Engineer: A tryptophan sits in a loop just ahead of the paired cysteines of this thioredoxin from Cyanobacteriota, and our 67-residue minibinder lies against it.

The target sequence is: MVLLVNDRTFNQEVLQSPVPVLVNFEAPWCGLCRIIHPLLLQFQAQCDGEVKLVRINADDNFKLANTYRLKSLPTLILIENGAVKQRLEGFRGRDDLNSALAEIRNSYTKFAKSYTTSEAASVRK

The starting binder is: DEARREFKRMYRSLKRLLRLYKREGKLTEEEYETQLRIFRNAFRDLFRRIGISERAIREFFREVVNQ

Modelled complex:
Amino acid sequence: MVLLVNDRTFNQEVLQSPVPVLVNFEAPWCGLCRIIHPLLLQFQAQCDGEVKLVRINADDNFKLANTYRLKSLPTLILIENGAVKQRLEGFRGRDDLNSALAEIRNSYTKFAKSYTTSEAASVRK
Amino acid sequence: DEARREFKRMYRSLKRLLRLYKREGKLTEEEYETQLRIFRNAFRDLFRRIGISERAIREFFREVVNQ
Repeated sequence: MVLLVNDRTFNQEVLQSPVPVLVNFEAPWCGLCRIIHPLLLQFQAQCDGEVKLVRINADDNFKLANTYRLKSLPTLILIENGAVKQRLEGFRGRDDLNSALAEIRNSYTKFAKSYTTSEAASVRK
Repeated sequence: DEARREFKRMYRSLKRLLRLYKREGKLTEEEYETQLRIFRNAFRDLFRRIGISERAIREFFREVVNQ
């Protein structure tokens, strides 16, 4: 369901992506990583391709885990045009994450842009 | 208590494996430290969620480092 990325595919799938990419760093032994997985699947579906979701196993990708200075798991990093735009880490559970995901969704989906444009137009003659 | 003993067991095994990788040139010193930090912090977060106090968590990880 969620694309698995590694050191070999990271440049192509993430840095060169034409859309923003939310990178989820996880590991098999990470319980919270499993708990948040359904929220990430829902987010991916709601974005309808306007934000790409990928997962990276920090246990198998030492260089990426070090490059992005991971402190704990899960850690999600939003990358746009090859640059880090936001880091989601240290959240206590699903409610914190869900709020952050909603903000990202609202910033990058056609629904949010359409609403903003419509509101500006209604102010004109 | 059981969670803390399990952590110690897993952490020792992890360090042993990563030291082997480092000796084989598959892992730099910086990458080694990143993996250990990730593991410690993820379990620190778990201990918080199951209700272990911040003081007990701090004392536990101080003990782990000193061993």

How do the two meet?

Analyst: All the structures and binding effects here are computer predictions, not measurements. The target's tryptophan, Trp29, touches Ile38, Phe39, Ala42 and Phe43 on the binder's second helix. The target's Phe62 meets binder residues Leu18, Tyr21, Leu27, Glu31 and Gln35. Each trial is compared with the working design, the best one so far.

Engineer: What do Q35V and A42G do together in the second helix?

Analyst: Predicted affinity decreases, and the binder has no reliable placement. Its Gln35 hydrogen-bonds to the backbone of target Ala58 and rests on Phe62, while its Ala42 touches Trp29. Valine's side chain cannot make that bond, and glycine removes a methyl group and tends to loosen helices. Either mutation could be responsible.

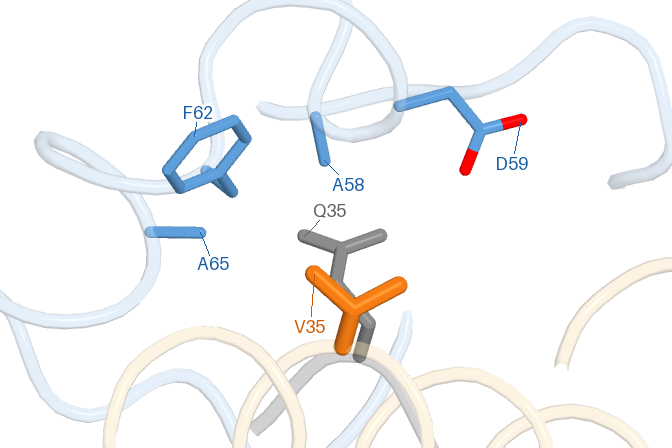
Q35V near target Ala58, Asp59, Phe62 and Ala65, with the old side chain gray, the new one orange and target residues blue. In every panel, a dashed line is a polar contact in that particular model; the text counts only contacts that most of the models share.

Engineer: How about L27I, in the loop after the first helix, with E31Y in the second?

Analyst: The pair is predicted to impair binding. Both original side chains lie against the target's Phe62, and Glu31 also reaches its Asn66. Altered branching or a bulky ring may disturb that fit, but the variant's position is uncertain and the two effects cannot be separated.

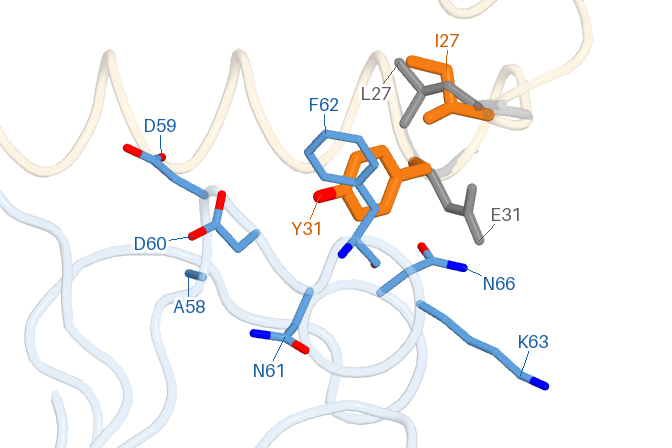
L27I and E31Y overlaid on the earlier design's pose, near target Phe62, Lys63 and Asn66.

Engineer: And L46F, farther along the second helix?

Analyst: Predicted affinity is essentially unchanged. Neither leucine nor phenylalanine keeps in contact with the target, so the ring apparently adds nothing to the interface. The working design keeps Leu46.

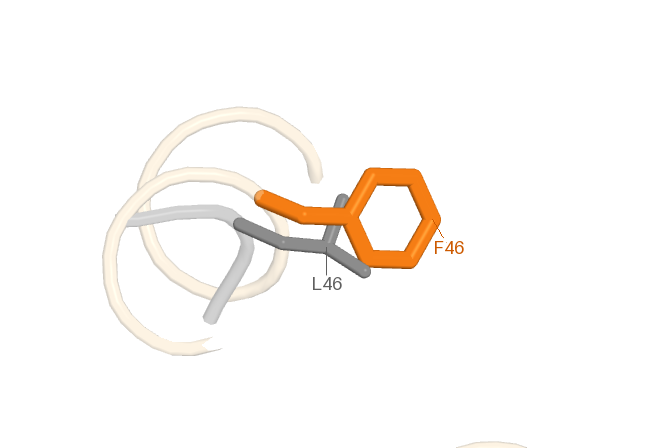
L46F, with no target residue close enough to be drawn.

Engineer: What happens when R37E reverses a charge on that helix?

Analyst: It decreases predicted affinity. The binder's Arg37 donates a hydrogen bond to the backbone of target Leu70. Glutamate's carboxylate cannot donate in its place, which may be why no dependable complex emerges.

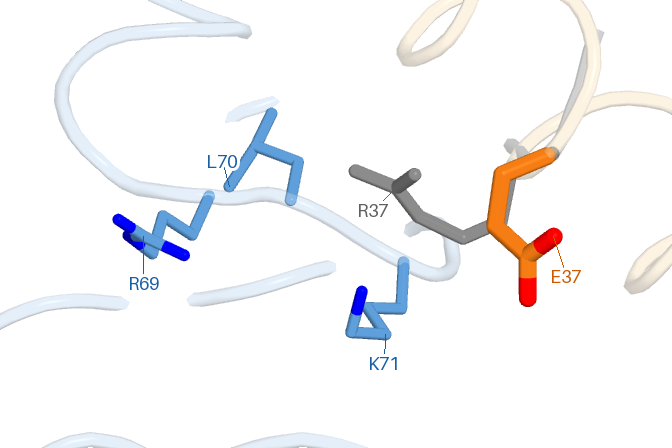
R37E beside target Arg69, Leu70 and Lys71.

Engineer: What about R9M in the first helix, combined with E30D in the second?

Analyst: Predicted affinity increases, and both mutations enter the working design. Binder position 9 has no lasting target contact as arginine or methionine, and position 30 only grazes the target's Asn66 with either acid. Elsewhere, the binder's Arg49 stops touching target Leu32. These contacts don't explain the gain, and neither mutation can be credited alone.

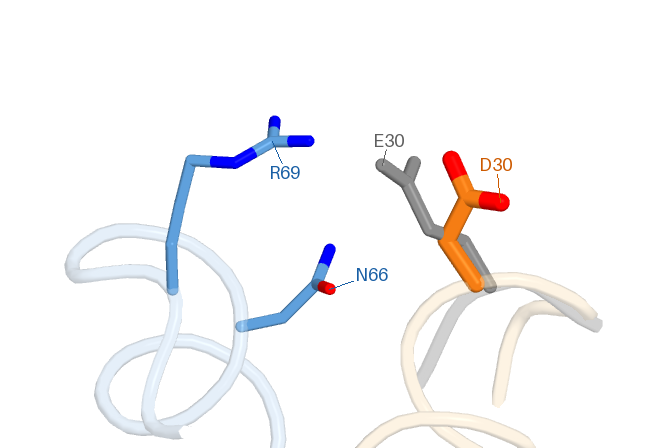
E30D near target Asn66 and Arg69.

Engineer: How does Q35N fare, keeping the amide?

Analyst: Predicted affinity decreases sharply, with no convincing bound arrangement. Asparagine is one methylene shorter, so it may be unable to reach the backbone of target Ala58 while lying against Phe62, as glutamine does. Length seems to matter along with the polar group.

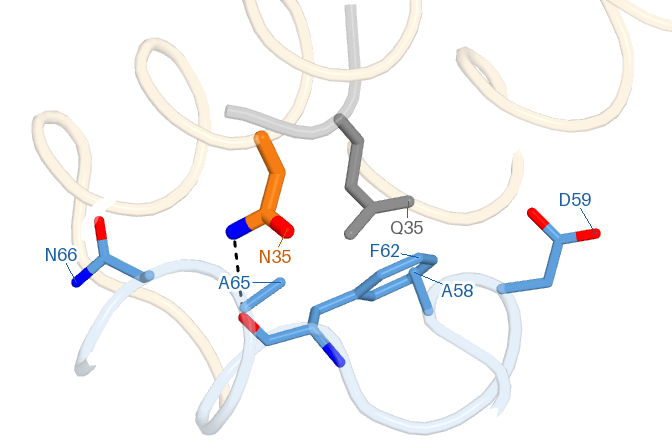
Q35N near target Ala58, Phe62 and Ala65.

Engineer: What does I38V do in the middle of the second helix?

Analyst: This mutation is predicted to impair binding. The binder's Ile38 nestles among the target's Trp29, Leu70 and Leu73. Valine keeps the branching but loses a carbon and may underfill that hydrophobic patch, though the model cannot place the variant with confidence.

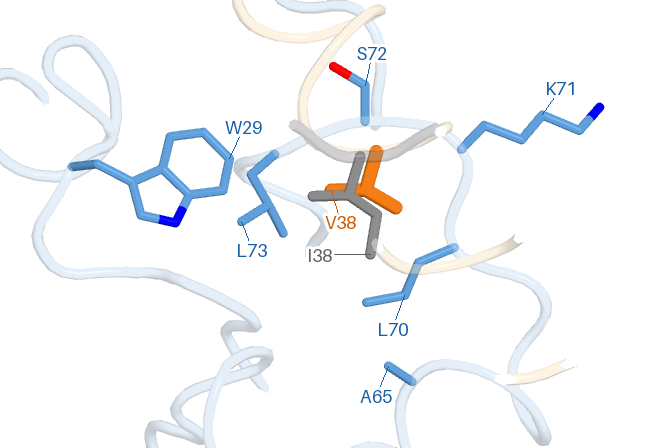
I38V among target Trp29, Leu70 and Leu73.

Engineer: And I38D at the same position?

Analyst: There is a large decrease in predicted affinity, and the docking is unresolved. Aspartate would put a charge where isoleucine meets those nonpolar target side chains. Stripping water from a carboxylate there is probably costly.

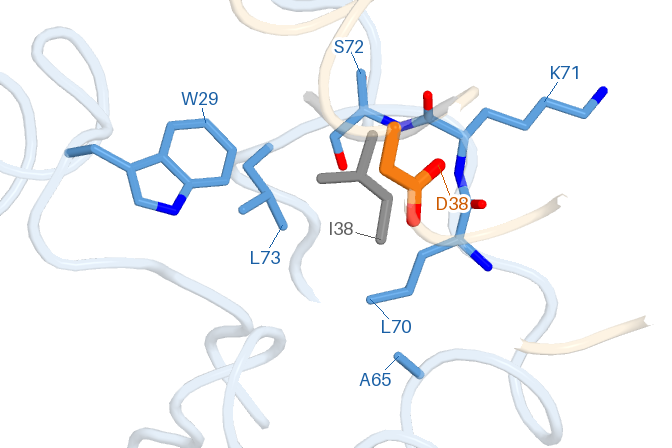
I38D overlaid on the earlier design's pose, near target Trp29, Leu70 and Leu73.

Engineer: What does E31Y do on its own?

Analyst: It is predicted to impair binding severely, leaving no trustworthy pose. The binder's Glu31 lies along target Phe62 and Asn66, where a rigid ring may fit poorly compared with a slim, flexible chain. This mutation could account for the earlier paired loss, although the working design has changed since.

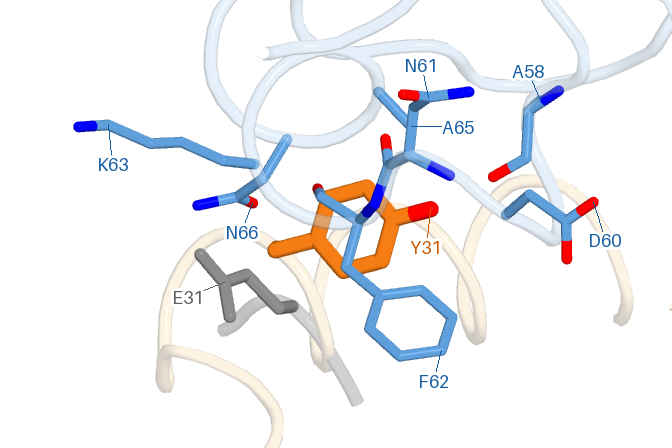
E31Y overlaid on the earlier design's pose, near target Phe62, Lys63 and Asn66.

Engineer: How about F39L, also in the second helix?

Analyst: Predicted affinity decreases steeply. The binder's Phe39 rests against the target's Trp29, whereas the leucine variant finds no clear position. Leucine is still hydrophobic, so the size or flat aromatic face of phenylalanine appears to matter.

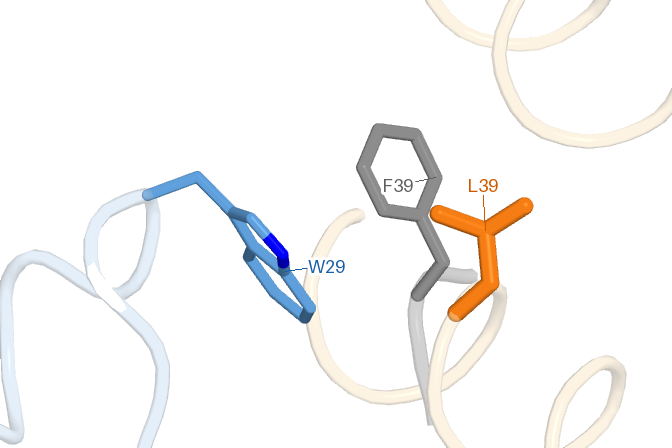
F39L overlaid on the earlier design's pose, beside target Trp29.

Engineer: What comes of K26V in the loop?

Analyst: Binding is predicted to be greatly impaired, and the placement becomes doubtful. The binder's Lys26 only brushes target Phe62, too little to explain such a loss. Valine branches close to the backbone and might disfavor the loop's shape.

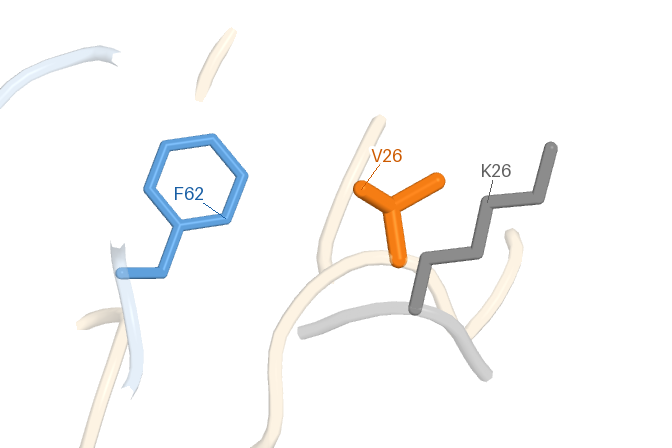
K26V overlaid on the earlier design's pose, near target Phe62.

Engineer: And I38L, which swaps one isomer for another?

Analyst: Predicted affinity decreases, with no well-defined complex. Leucine matches isoleucine's size but branches farther out. Taken with valine and aspartate, this suggests that the target's Trp29, Leu70 and Leu73 select for shape as well as volume and hydrophobicity.

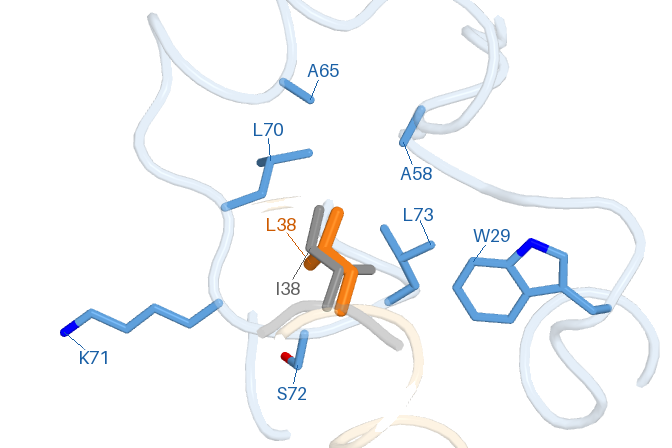
I38L among target Trp29, Leu70 and Leu73.

Engineer: What does F39S do?

Analyst: It brings a large decrease in predicted affinity, and the binder's orientation is uncertain. Small, polar serine offers little to replace the ring against target Trp29. As with leucine, the loss of aromatic packing is a plausible cause.

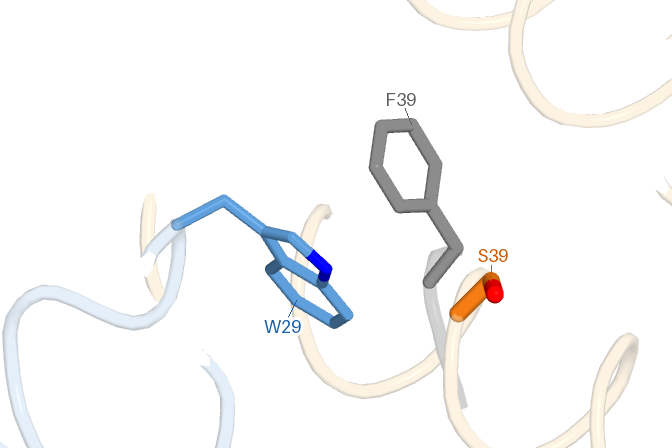
F39S overlaid on the earlier design's pose, beside target Trp29.

Engineer: How does E31W compare with the working design?

Analyst: It is predicted to impair binding heavily, without a credible docking. Like tyrosine, tryptophan replaces glutamate with a large ring beside target Phe62 and Asn66. Crowding or the missing negative charge could explain both results.

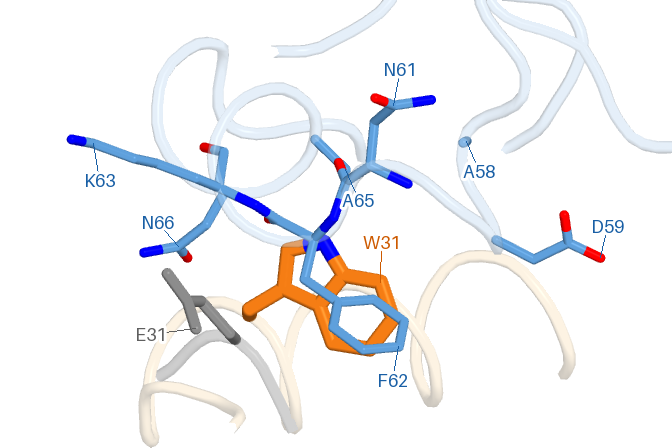
E31W overlaid on the earlier design's pose, near target Phe62, Lys63 and Asn66.

Engineer: What about L27N, back in the loop?

Analyst: Predicted affinity increases greatly, and the mutation joins the working design. Asparagine still touches the target's Phe62, as leucine does, but the binder shifts. Its Tyr21 leaves Phe62, its Met9 now meets target Pro28 and Trp29, and its Met10 also reaches Trp29. Asparagine suits many turns, so it may let the loop settle in a way that brings the first helix onto the tryptophan.

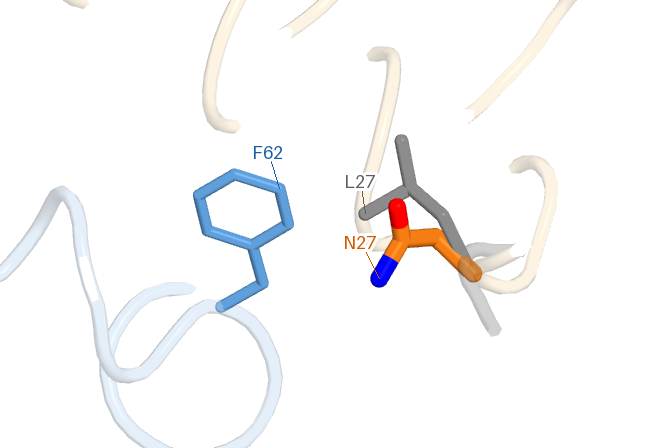
L27N beside target Phe62.

Engineer: And M10L in the first helix?

Analyst: Predicted affinity stays about level. Leucine lies against the target's Trp29 just as methionine does, suggesting that either nonpolar side chain serves. The working design retains Met10.

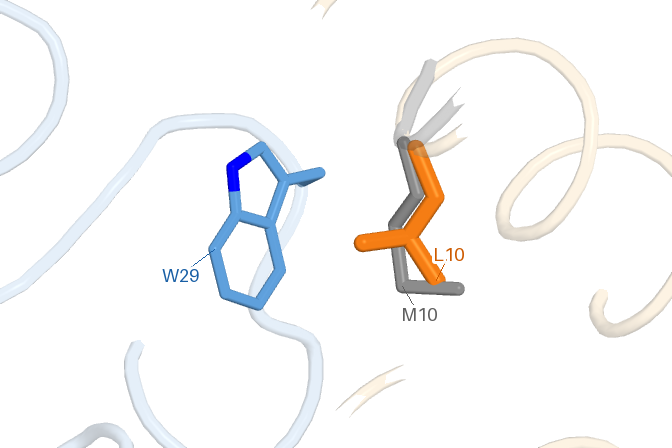
M10L beside target Trp29.

Engineer: What happens with N27V?

Analyst: This trial is predicted to impair binding drastically. The binder's Asn27 touches target Phe62, but with valine no pose is reliable. Since leucine does give a defined complex, hydrophobicity alone is an unlikely cause. Valine's branching next to the backbone may strain the loop.

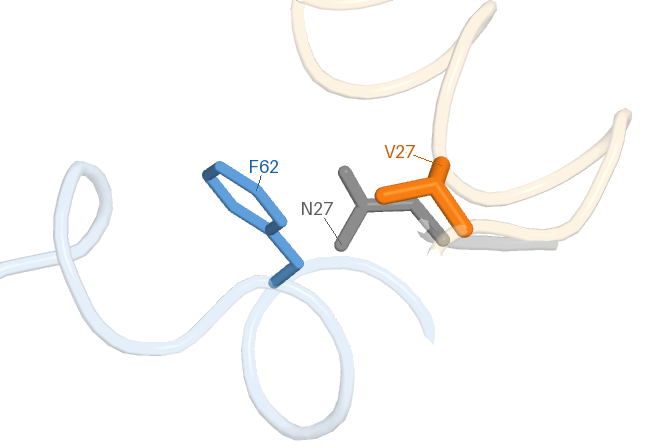
N27V beside target Phe62.

Engineer: Which design comes out best overall?

Analyst: The one carrying R9M, L27N and E30D. Its predicted affinity is far above the starting design's, and its interface is modelled with confidence.

Its sequence is: DEARREFKMMYRSLKRLLRLYKREGKNTEDEYETQLRIFRNAFRDLFRRIGISERAIREFFREVVNQ

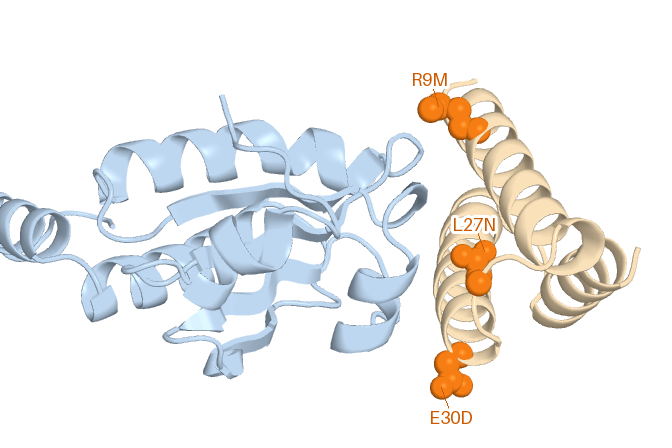
The whole final complex, with the target pale blue, the binder pale orange and side chains that differ from the start as orange spheres.

Engineer: So what does this target want from a binder?

Analyst: The predictions favor covering both of its aromatic side chains. Around target Trp29, the binder supplies Met9, Met10, Ile38, Phe39 and Ala42. Position 38 prefers isoleucine's shape, position 39 prefers the aromatic ring, and position 10 also accepts leucine. Around target Phe62, it supplies Leu17, Leu20, Asn27, Glu31 and Gln35, with asparagine the best residue tried at position 27.

Polar contacts frame that packing. The binder's Gln35, Arg37 and Asn41 hydrogen-bond to the target backbone at Ala58, Leu70 and Lys71 respectively, and the trials favor keeping glutamine's reach and arginine's donor group. Though untested by mutation, binder Thr34 bonds to target Asn66, binder Ser13 to target Asp59, and binder Arg16 forms a salt bridge with target Asp60.

In the binder, the predictions argue against large rings at 31, a shorter side chain at 35, acids at 37 or 38, smaller replacements for Ile38 or Phe39, and valine at loop positions 26 or 27.